The binder covers a largely helical surface of small ribosomal subunit protein bS20 from an Alphaproteobacteria bacterium, where hydrophobic side chains lie among lysines and arginines. Every binding outcome here is a prediction drawn from computer-modelled complexes, and neither structures nor outcomes are measured.

Target: MADHKSALKRIRQTKVRTARNKDRISRIRTFIKKFISSLGSKDANATFKAAQSEIQRGVTKGVLHKNTAGRKISRLNKMLKASEVK

Starting nanobody: QVQLVESGGGLVQAGGSLRLSCVVSGSDFDFDLMGWYRQAPGKQRELVAAILDDDDLVYVDSVKGRFTISKDNAKKTVYLQMNSLKPEDTADYFCNLMRLGGGVTSVWGQGTQVTVSS

In silico complex, binder last:
């Protein structure tokens, strides 16, 4: 009986943690898409910094490994430079 | 050497539709990002829509629900289906391809003019 109640609590806590992680990943994706939609415009640098900050928060929140975050940020920076005409 | 050729532009009345094509030649159909940009006279070139290497799609708010980006791997072509066109969509439309691996590659087409009359 005690193991059943502990198992139900563990299932409930896992569900809440999974939802938070999904929300954090979705937020990171939203900021990345906002940056991509700003390519070529004067807003691109500001949206890059916002996306970078959200990716770094993903590391802090445990949804991204720091090496994965570094690769994501490097790729966005390359997009920024590649989008400059002239 | 990668080359992009846009086609499908023209004159159309407001509310009409056009389909733009961007054919990739001189290489495999391989990219980190391909996108359509537009430039109206006196304005900066701005993104309209993009397709990423994981097939995720990006649209600017002004075209959501009206424009659709898609690709055909066999034809090495990226499309922009433009519906419910408005005079403010009038611009030169440019295709861009980016490869972001070891060396960064960014290639632009020559553009195709879209003119939407009232």
């Amino acid at each position: 009986m005690a193991d059943h109640k502990s198992a139900l609590k563990r299932i409930r806590q896992t569900k809440v943690r999974t939802a938070r992680n999904k929300d954090r990943i979705s937020r990171i994706r939203t900021f990345i898409k906002k940056f991509i939609s700003s390519l070529g415009s004067k807003d691109a640098n500001a949206t890059f910094k916002a996306a970078q900050s959200e990716i770094q928060r993903g590391v802090t929140k445990g949804v991204l490994h720091k090496n994965t975050a570094g690769r994501k940020i490097s790729r966005l920076n390359k997009m920024l430079k590649a989008s400059e005409v002239k | 050497q990668v080359q992009l050729v846009e086609s499908g532009g023209g004159l159309v009345q407001a509310g009409g539709s056009l389909r733009l094509s961007c054919v990739v030649s001189g290489s495999d159909f391989d990219f980190d990002l391909m996108g359509w940009y537009r430039q109206a006279p006196g304005k900066q070139r701005e993104l309209v829509a993009a397709i990423l290497d994981d097939d995720d799609l990006v649209y600017v708010d002004s075209v959501k629900g009206r424009f659709t980006i898609s690709k055909d791997n066999a034809k090495k072509t990226v499309y922009l289906q433009m519906n419910s066109l408005k005079p403010e969509d009038t611009a030169d439309y440019f295709c861009n391809l980016m490869r972001l691996g070891g060396g960064v590659t960014s290639v632009w087409g020559q553009g195709t003019q879209v003119t939407v009359s009232s």

Numbering runs sequentially along each chain, without an antibody scheme. The nanobody's CDR2 meets the target's helix around Lys33 and Ile36, CDR1 and CDR3 meet the helical stretch from Arg75 to Ser83, and the framework reaches Leu39 and Val85. Below, mutated residues are the binder's and the residues they touch are the target's. Each mutant is built on and compared with the incumbent, the best design so far.

## Mutant 1: CDR1 and CDR2

Tyrosines go in place of Asp32 and Asp56, salt-bridged to Arg75 and Lys33 respectively, and glutamate in place of Leu33, which rests on Met79. Following these mutations, the target is predicted to be bound far worse. No reliable pose emerges; lost charge pairing and an acid beside methionine are plausible causes.

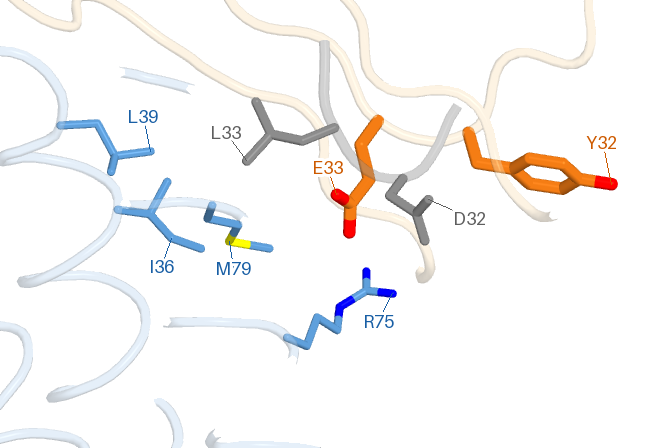
Binder Glu33 and Tyr32, overlaid on the incumbent's pose near target Arg75 and Met79, with old side chains gray, new ones orange and target residues blue. The close-ups each come from a single predicted structure, whose polar contacts are dashed; the description keeps to bonds found in a majority of the models.

## Mutant 2: CDR2 and CDR3

Aspartate goes in place of Val58 (touching Lys33, Ile36 and Ser37), proline in place of Met98 (Ala82, Ser83) and methionine in place of Val104 (Lys78). With these in place, predicted binding is far weaker. The model finds no convincing pose. Aspartate may suit Ile36 poorly, and proline may distort CDR3.

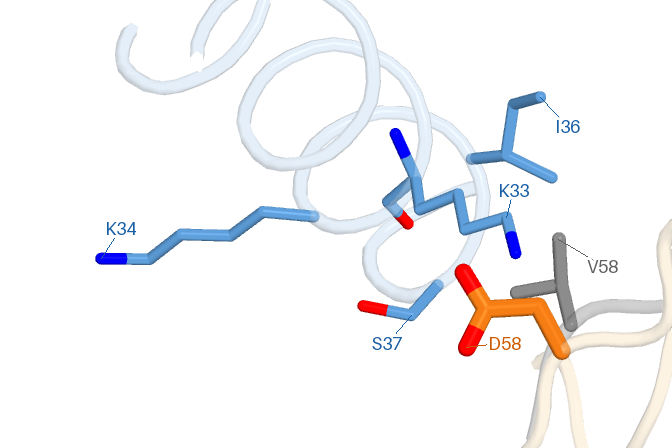
Binder Asp58, overlaid on the incumbent's pose near target Lys33, Ile36 and Ser37.

## Mutant 3: CDR3 glycines

Lysine goes in place of Gly101, whose backbone hydrogen-bonds to Lys78, and threonine in place of Gly103, which has no lasting contact. The prediction is an improvement, and this becomes the incumbent. Lys101 sits near like-charged Arg75, Thr103 finds no partner, and binder Leu47 leaves Ile36. These contacts do not explain the gain.

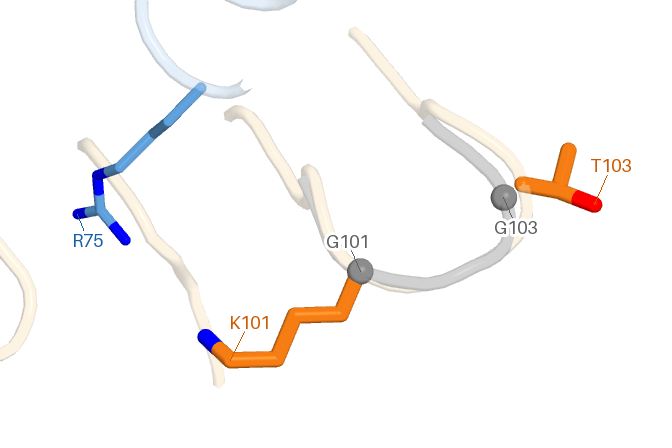
Binder Lys101 and Thr103 with target Arg75.

## Mutant 4: positions 53, 58 and 98

Tryptophans go in place of Asp53 (salt-bridged to Arg75) and Met98 (against Ala82 and Ser83), and aspartate in place of Val58 (Ile36, Ser37). After this, the binder is expected to bind far more loosely. Trp53 meets Ile32 and Ile36, Asp58 meets Lys33, and Trp98 meets Leu39, Met79 and Ala82. The bulky rings may force the accompanying pose shift, which separates binder Asp32 from Arg75 and binder Leu33 from Met79.

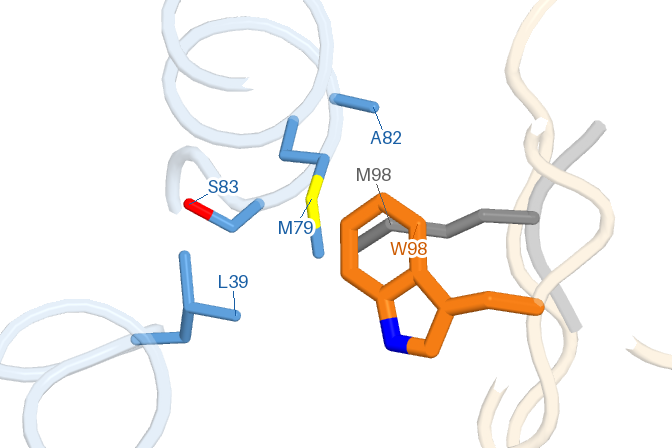
Binder Trp98 with target Leu39, Met79, Ala82 and Ser83.

## Mutant 5: positions 53, 104 and 106

Threonines go in place of Asp53 (paired with Arg75) and Ser106 (hydrogen-bonded to Ala82's backbone), and leucine in place of Val104 (on Lys78). Under these mutations, the modelled interface becomes much weaker. Leu104 adds contact with Ala82, but Thr106 only grazes it. Thr53 hydrogen-bonds to Arg75, while binder Asp32 loses its salt bridge there. The combined polar losses may outweigh the added packing.

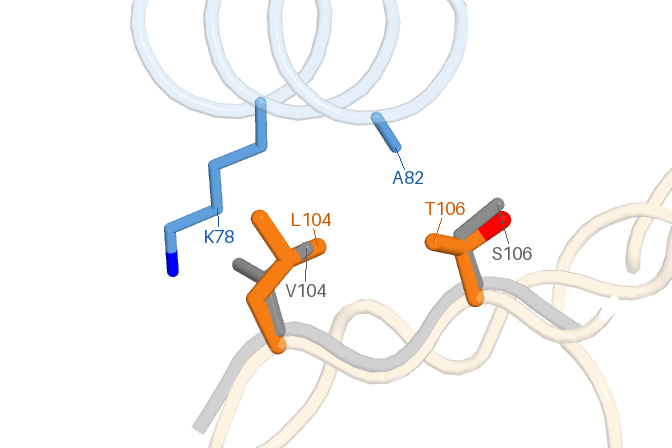
Binder Leu104 and Thr106 with target Lys78 and Ala82.

## Mutant 6: positions 56, 57 and 102

Glutamate goes in place of Asp56 (now salt-bridged to Arg29 and Lys33), threonine in place of Leu57 (backbone hydrogen bond to Lys33) and arginine in place of Gly102 (no stable contact). The target is predicted to be bound better, making this the incumbent. Longer Glu56 both pairs with and lies against Lys33, while Thr57 and Arg102 merely brush the target. Binder Lys101 leaves Arg75 and takes over Leu100's backbone hydrogen bond to Lys78, so reduced repulsion may contribute.

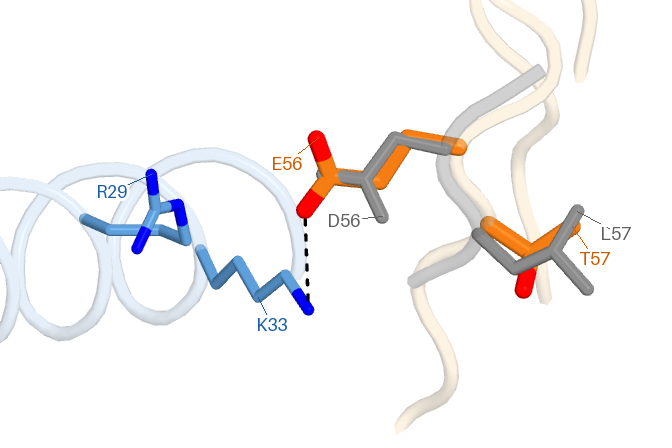
Binder Glu56 and Thr57 with target Arg29 and Lys33.

## Mutant 7: positions 53 and 106

Glutamate goes in place of Asp53, Arg75's partner, and histidine in place of Ser106, which hydrogen-bonds to Ala82. With these in place, predicted binding is weaker. Both interactions survive, but the binder's Tyr37, Arg45 and Glu46 lose Leu39, Val85 and Ser41 respectively. Larger side chains may lever the framework away.

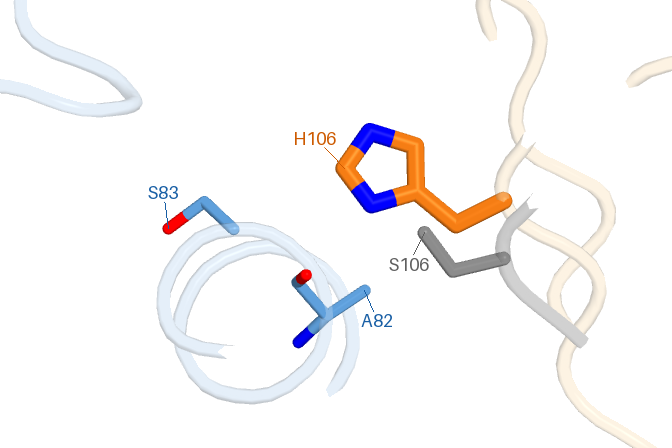
Binder His106 with target Ala82 and Ser83.

## Mutant 8: positions 53, 57 and 100

Isoleucine goes in place of Asp53 (paired with Arg75), methionine in place of Thr57 (grazing Lys33) and glycine in place of Leu100 (on Lys78 and Met79). The prediction is a large regression, without a dependable pose. Removing a charge partner and a hydrophobic side chain together probably leaves that helix poorly held.

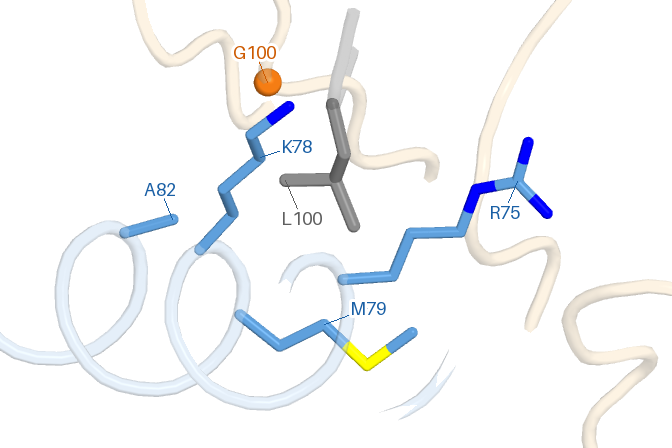
Binder Gly100 with target Arg75, Lys78, Met79 and Ala82.

## Mutant 9: positions 30, 55 and 98

Serine goes in place of Asp30 and glycine in place of Asp55, neither in steady contact, and alanine in place of Met98 (against Ala82 and Ser83). After this, the binder is predicted to bind more tightly, and it becomes the incumbent. Ser30 and Gly55 stay clear and Ala98 hardly reaches Ala82, yet binder Leu100 gains Arg75 and Val104 gains Lys81 and Ala82. Less bulk may let CDR3 settle closer, though no mutation is tested alone.

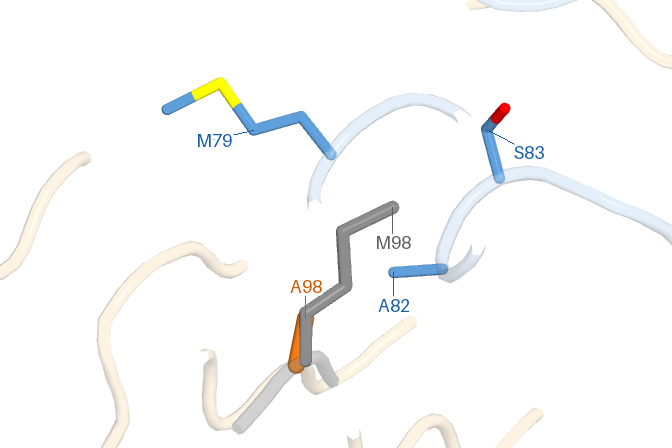
Binder Ala98 with target Met79, Ala82 and Ser83.

## Mutant 10: positions 100, 101 and 104

Tyrosine goes in place of Leu100 (on Arg75, Lys78 and Met79), glutamine in place of Lys101 (backbone bond to Lys78) and tryptophan in place of Val104 (Lys78, Lys81, Ala82). The modelled interface becomes far weaker, and its pose is uncertain. Aromatic rings may crowd this close-fitting loop.

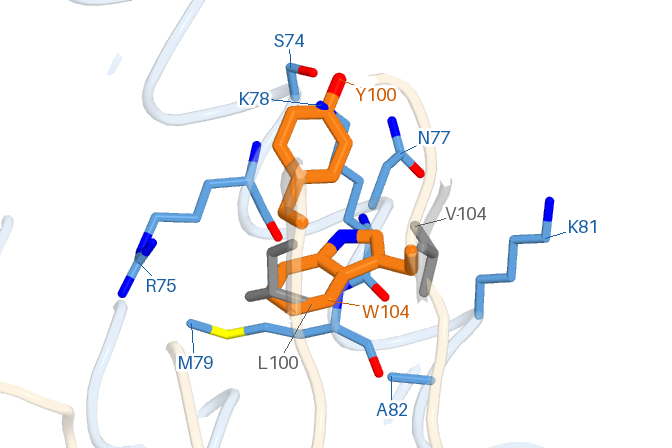
Binder Tyr100 and Trp104, overlaid on the incumbent's pose near target Arg75, Lys78, Met79 and Ala82.

## Mutant 11: positions 56, 100 and 104

Aspartates go in place of Glu56 (paired with Lys33) and Leu100 (Arg75, Lys78, Met79), and lysine in place of Val104 (Lys78, Lys81, Ala82). The target is predicted to be bound far worse. Asp56 pairs with Arg29 and Lys33, but Asp100 loses contact, Lys104 only skims Ala82, and the pose moves. Charges apparently cannot replace this hydrophobic packing.

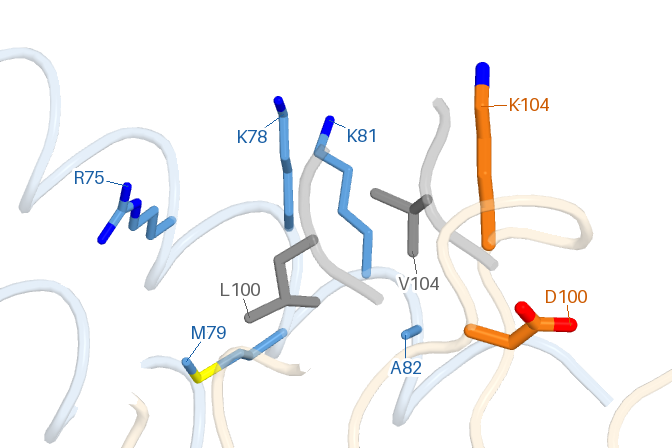
Binder Asp100 and Lys104 with target Arg75, Lys78, Met79 and Ala82.

## Mutant 12: CDR1 and position 100

Asparagine goes in place of Asp32 (paired with Arg75), tyrosine in place of Leu33 (on Met79) and isoleucine in place of Leu100 (Arg75, Lys78, Met79). Predicted binding is much weaker, with no trustworthy pose. Reshaping both leucines may spoil the fit around Met79.

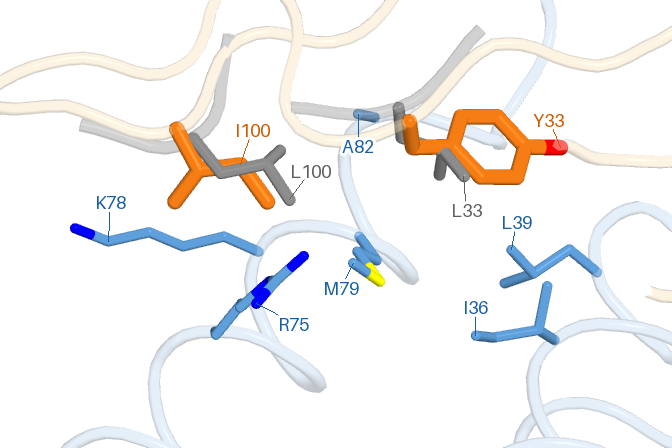
Binder Tyr33 and Ile100 with target Ile36, Arg75, Lys78 and Met79.

## Mutant 13: positions 100, 102 and 104

Isoleucine goes in place of Leu100 (Arg75, Lys78, Met79), lysine in place of Arg102 (brushing Lys78) and proline in place of Val104 (Lys78, Lys81, Ala82). The prediction is a steep regression, and the pose is unresolved. Proline and the earlier-branching isoleucine may constrain CDR3 unfavorably.

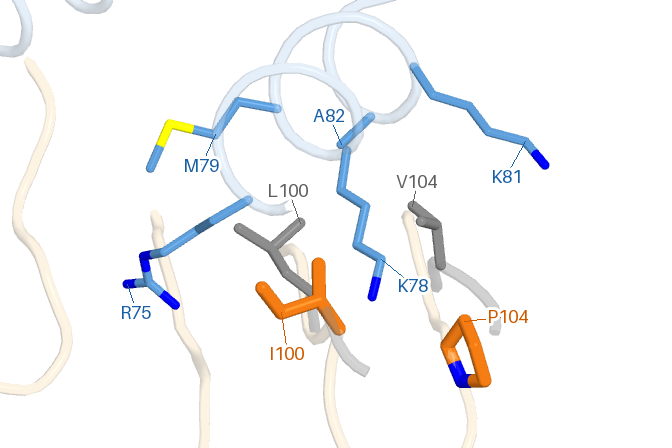
Binder Ile100 and Pro104, overlaid on the incumbent's pose near target Lys78, Met79 and Ala82.

## Mutant 14: positions 32, 53 and 58

Glutamates go in place of Asp32 and Asp53, both paired with Arg75, and alanine in place of Val58 (Lys33, Ile36, Ser37). The binder is expected to bind about as before, and the incumbent stays. Glu32 rests on Arg75 and Glu53 grazes it, neither forming a salt bridge. Ala58 keeps Ile36, and binder Tyr59's backbone gains a hydrogen bond to Ser37, perhaps compensating. The salt bridges thus appear dispensable here.

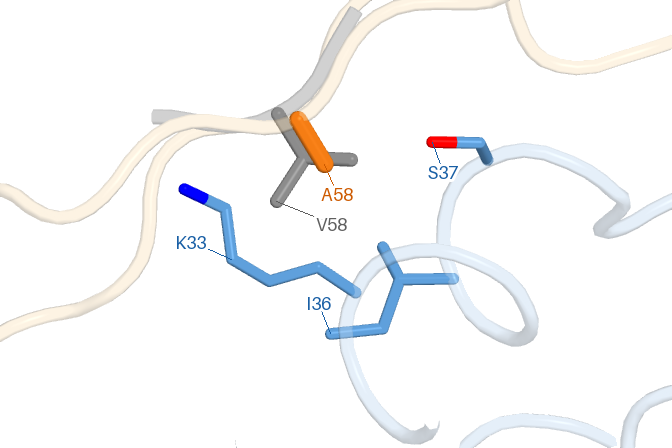
Binder Ala58 with target Lys33, Ile36 and Ser37.

## Mutant 15: positions 56, 59 and 100

Lysine goes in place of Glu56 (paired with Lys33), tryptophan in place of Tyr59 (skimming Ser37) and glutamate in place of Leu100 (Arg75, Lys78, Met79). The modelled interface becomes far weaker, with no credible pose. Lys56 may repel Lys33, and glutamate probably covers Met79 poorly.

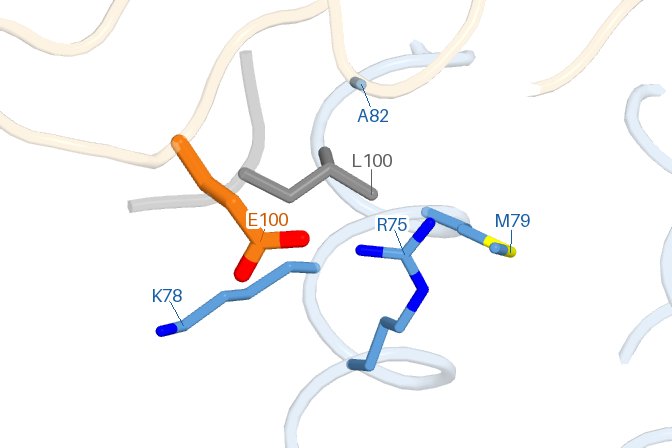
Binder Glu100, overlaid on the incumbent's pose near target Arg75, Lys78 and Met79.

## Mutant 16: positions 58 and 101

Methionine goes in place of Val58 (Lys33, Ile36, Ser37) and aspartate in place of Lys101 (backbone bond to Lys78). The target is predicted to be bound much worse. Asp101 keeps that bond, but Met58 loses Ser37, binder Leu52 leaves Ile36, and binder Asp53 unpairs from Arg75. The longer methionine may displace CDR2.

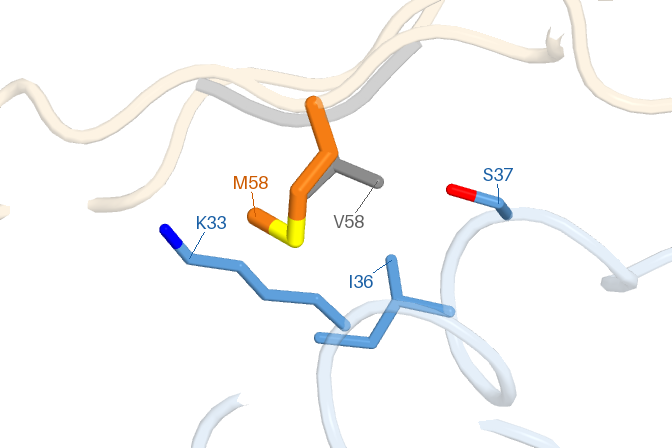
Binder Met58 with target Lys33, Ile36 and Ser37.

## Mutant 17: positions 32 and 100

Serine goes in place of Asp32 (paired with Arg75) and isoleucine in place of Leu100 (Arg75, Lys78, Met79). With these in place, predicted binding is far weaker. Ser32 scarcely reaches Arg75 and Ile100 keeps only Lys78 and Met79, while the binder's Leu52 and Val58 lose Ile36 and Lys33. A looser hold on Arg75 may unsettle the wider interface.

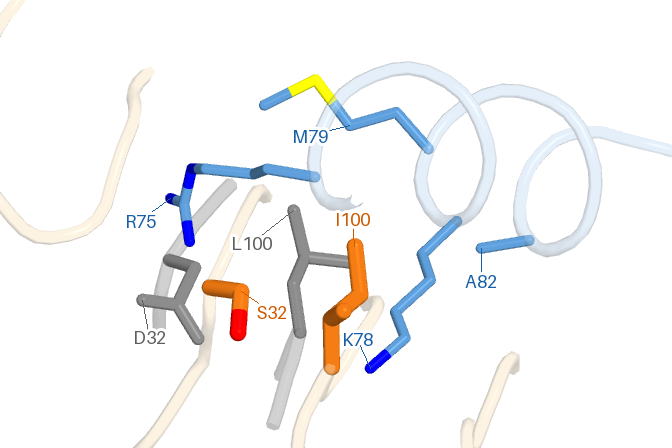
Binder Ser32 and Ile100 with target Arg75, Lys78 and Met79.

## What the predictions favor

Mutant 9, which also carries the mutations of mutants 3 and 6, is the best design. It has a confidently modelled interface and is predicted to bind far better than the starting nanobody.

Final sequence: QVQLVESGGGLVQAGGSLRLSCVVSGSDFSFDLMGWYRQAPGKQRELVAAILDDGETVYVDSVKGRFTISKDNAKKTVYLQMNSLKPEDTADYFCNLARLKRTVTSVWGQGTQVTVSS

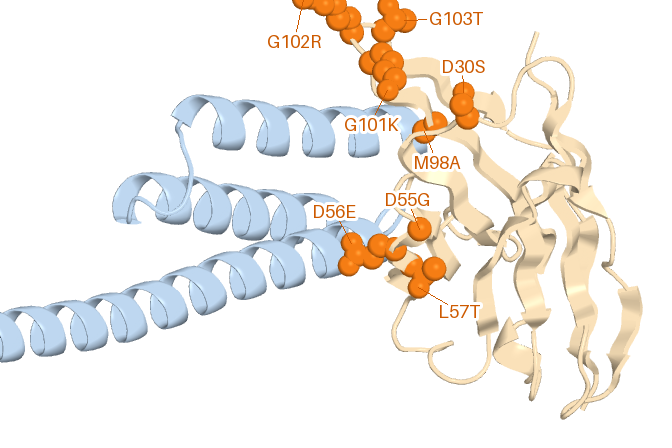
The final complex, with the target pale blue, the binder pale orange and side chains changed from the start as orange spheres.

The predictions favor compact hydrophobic side chains against the target's helices: binder Leu33 and Leu100 at Met79, Val104 along Lys78 to Ala82, and valine or alanine at 58 against Ile36. Every mutant replacing Leu100 or Val104 fares far worse, even with isoleucine at 100, although other mutations always accompany these changes.

They also favor acids at binder positions 32 and 53 near Arg75 and at 56 near Lys33, and small residues at 98 and 106 beside Ala82. Framework contacts with the target's loops around Leu39 and Glu84 appear worth preserving. Added bulk at 58, 98 or 104, proline in CDR3, charge at the hydrophobic positions and lysine facing Lys33 all accompany weaker predicted binding and are best avoided.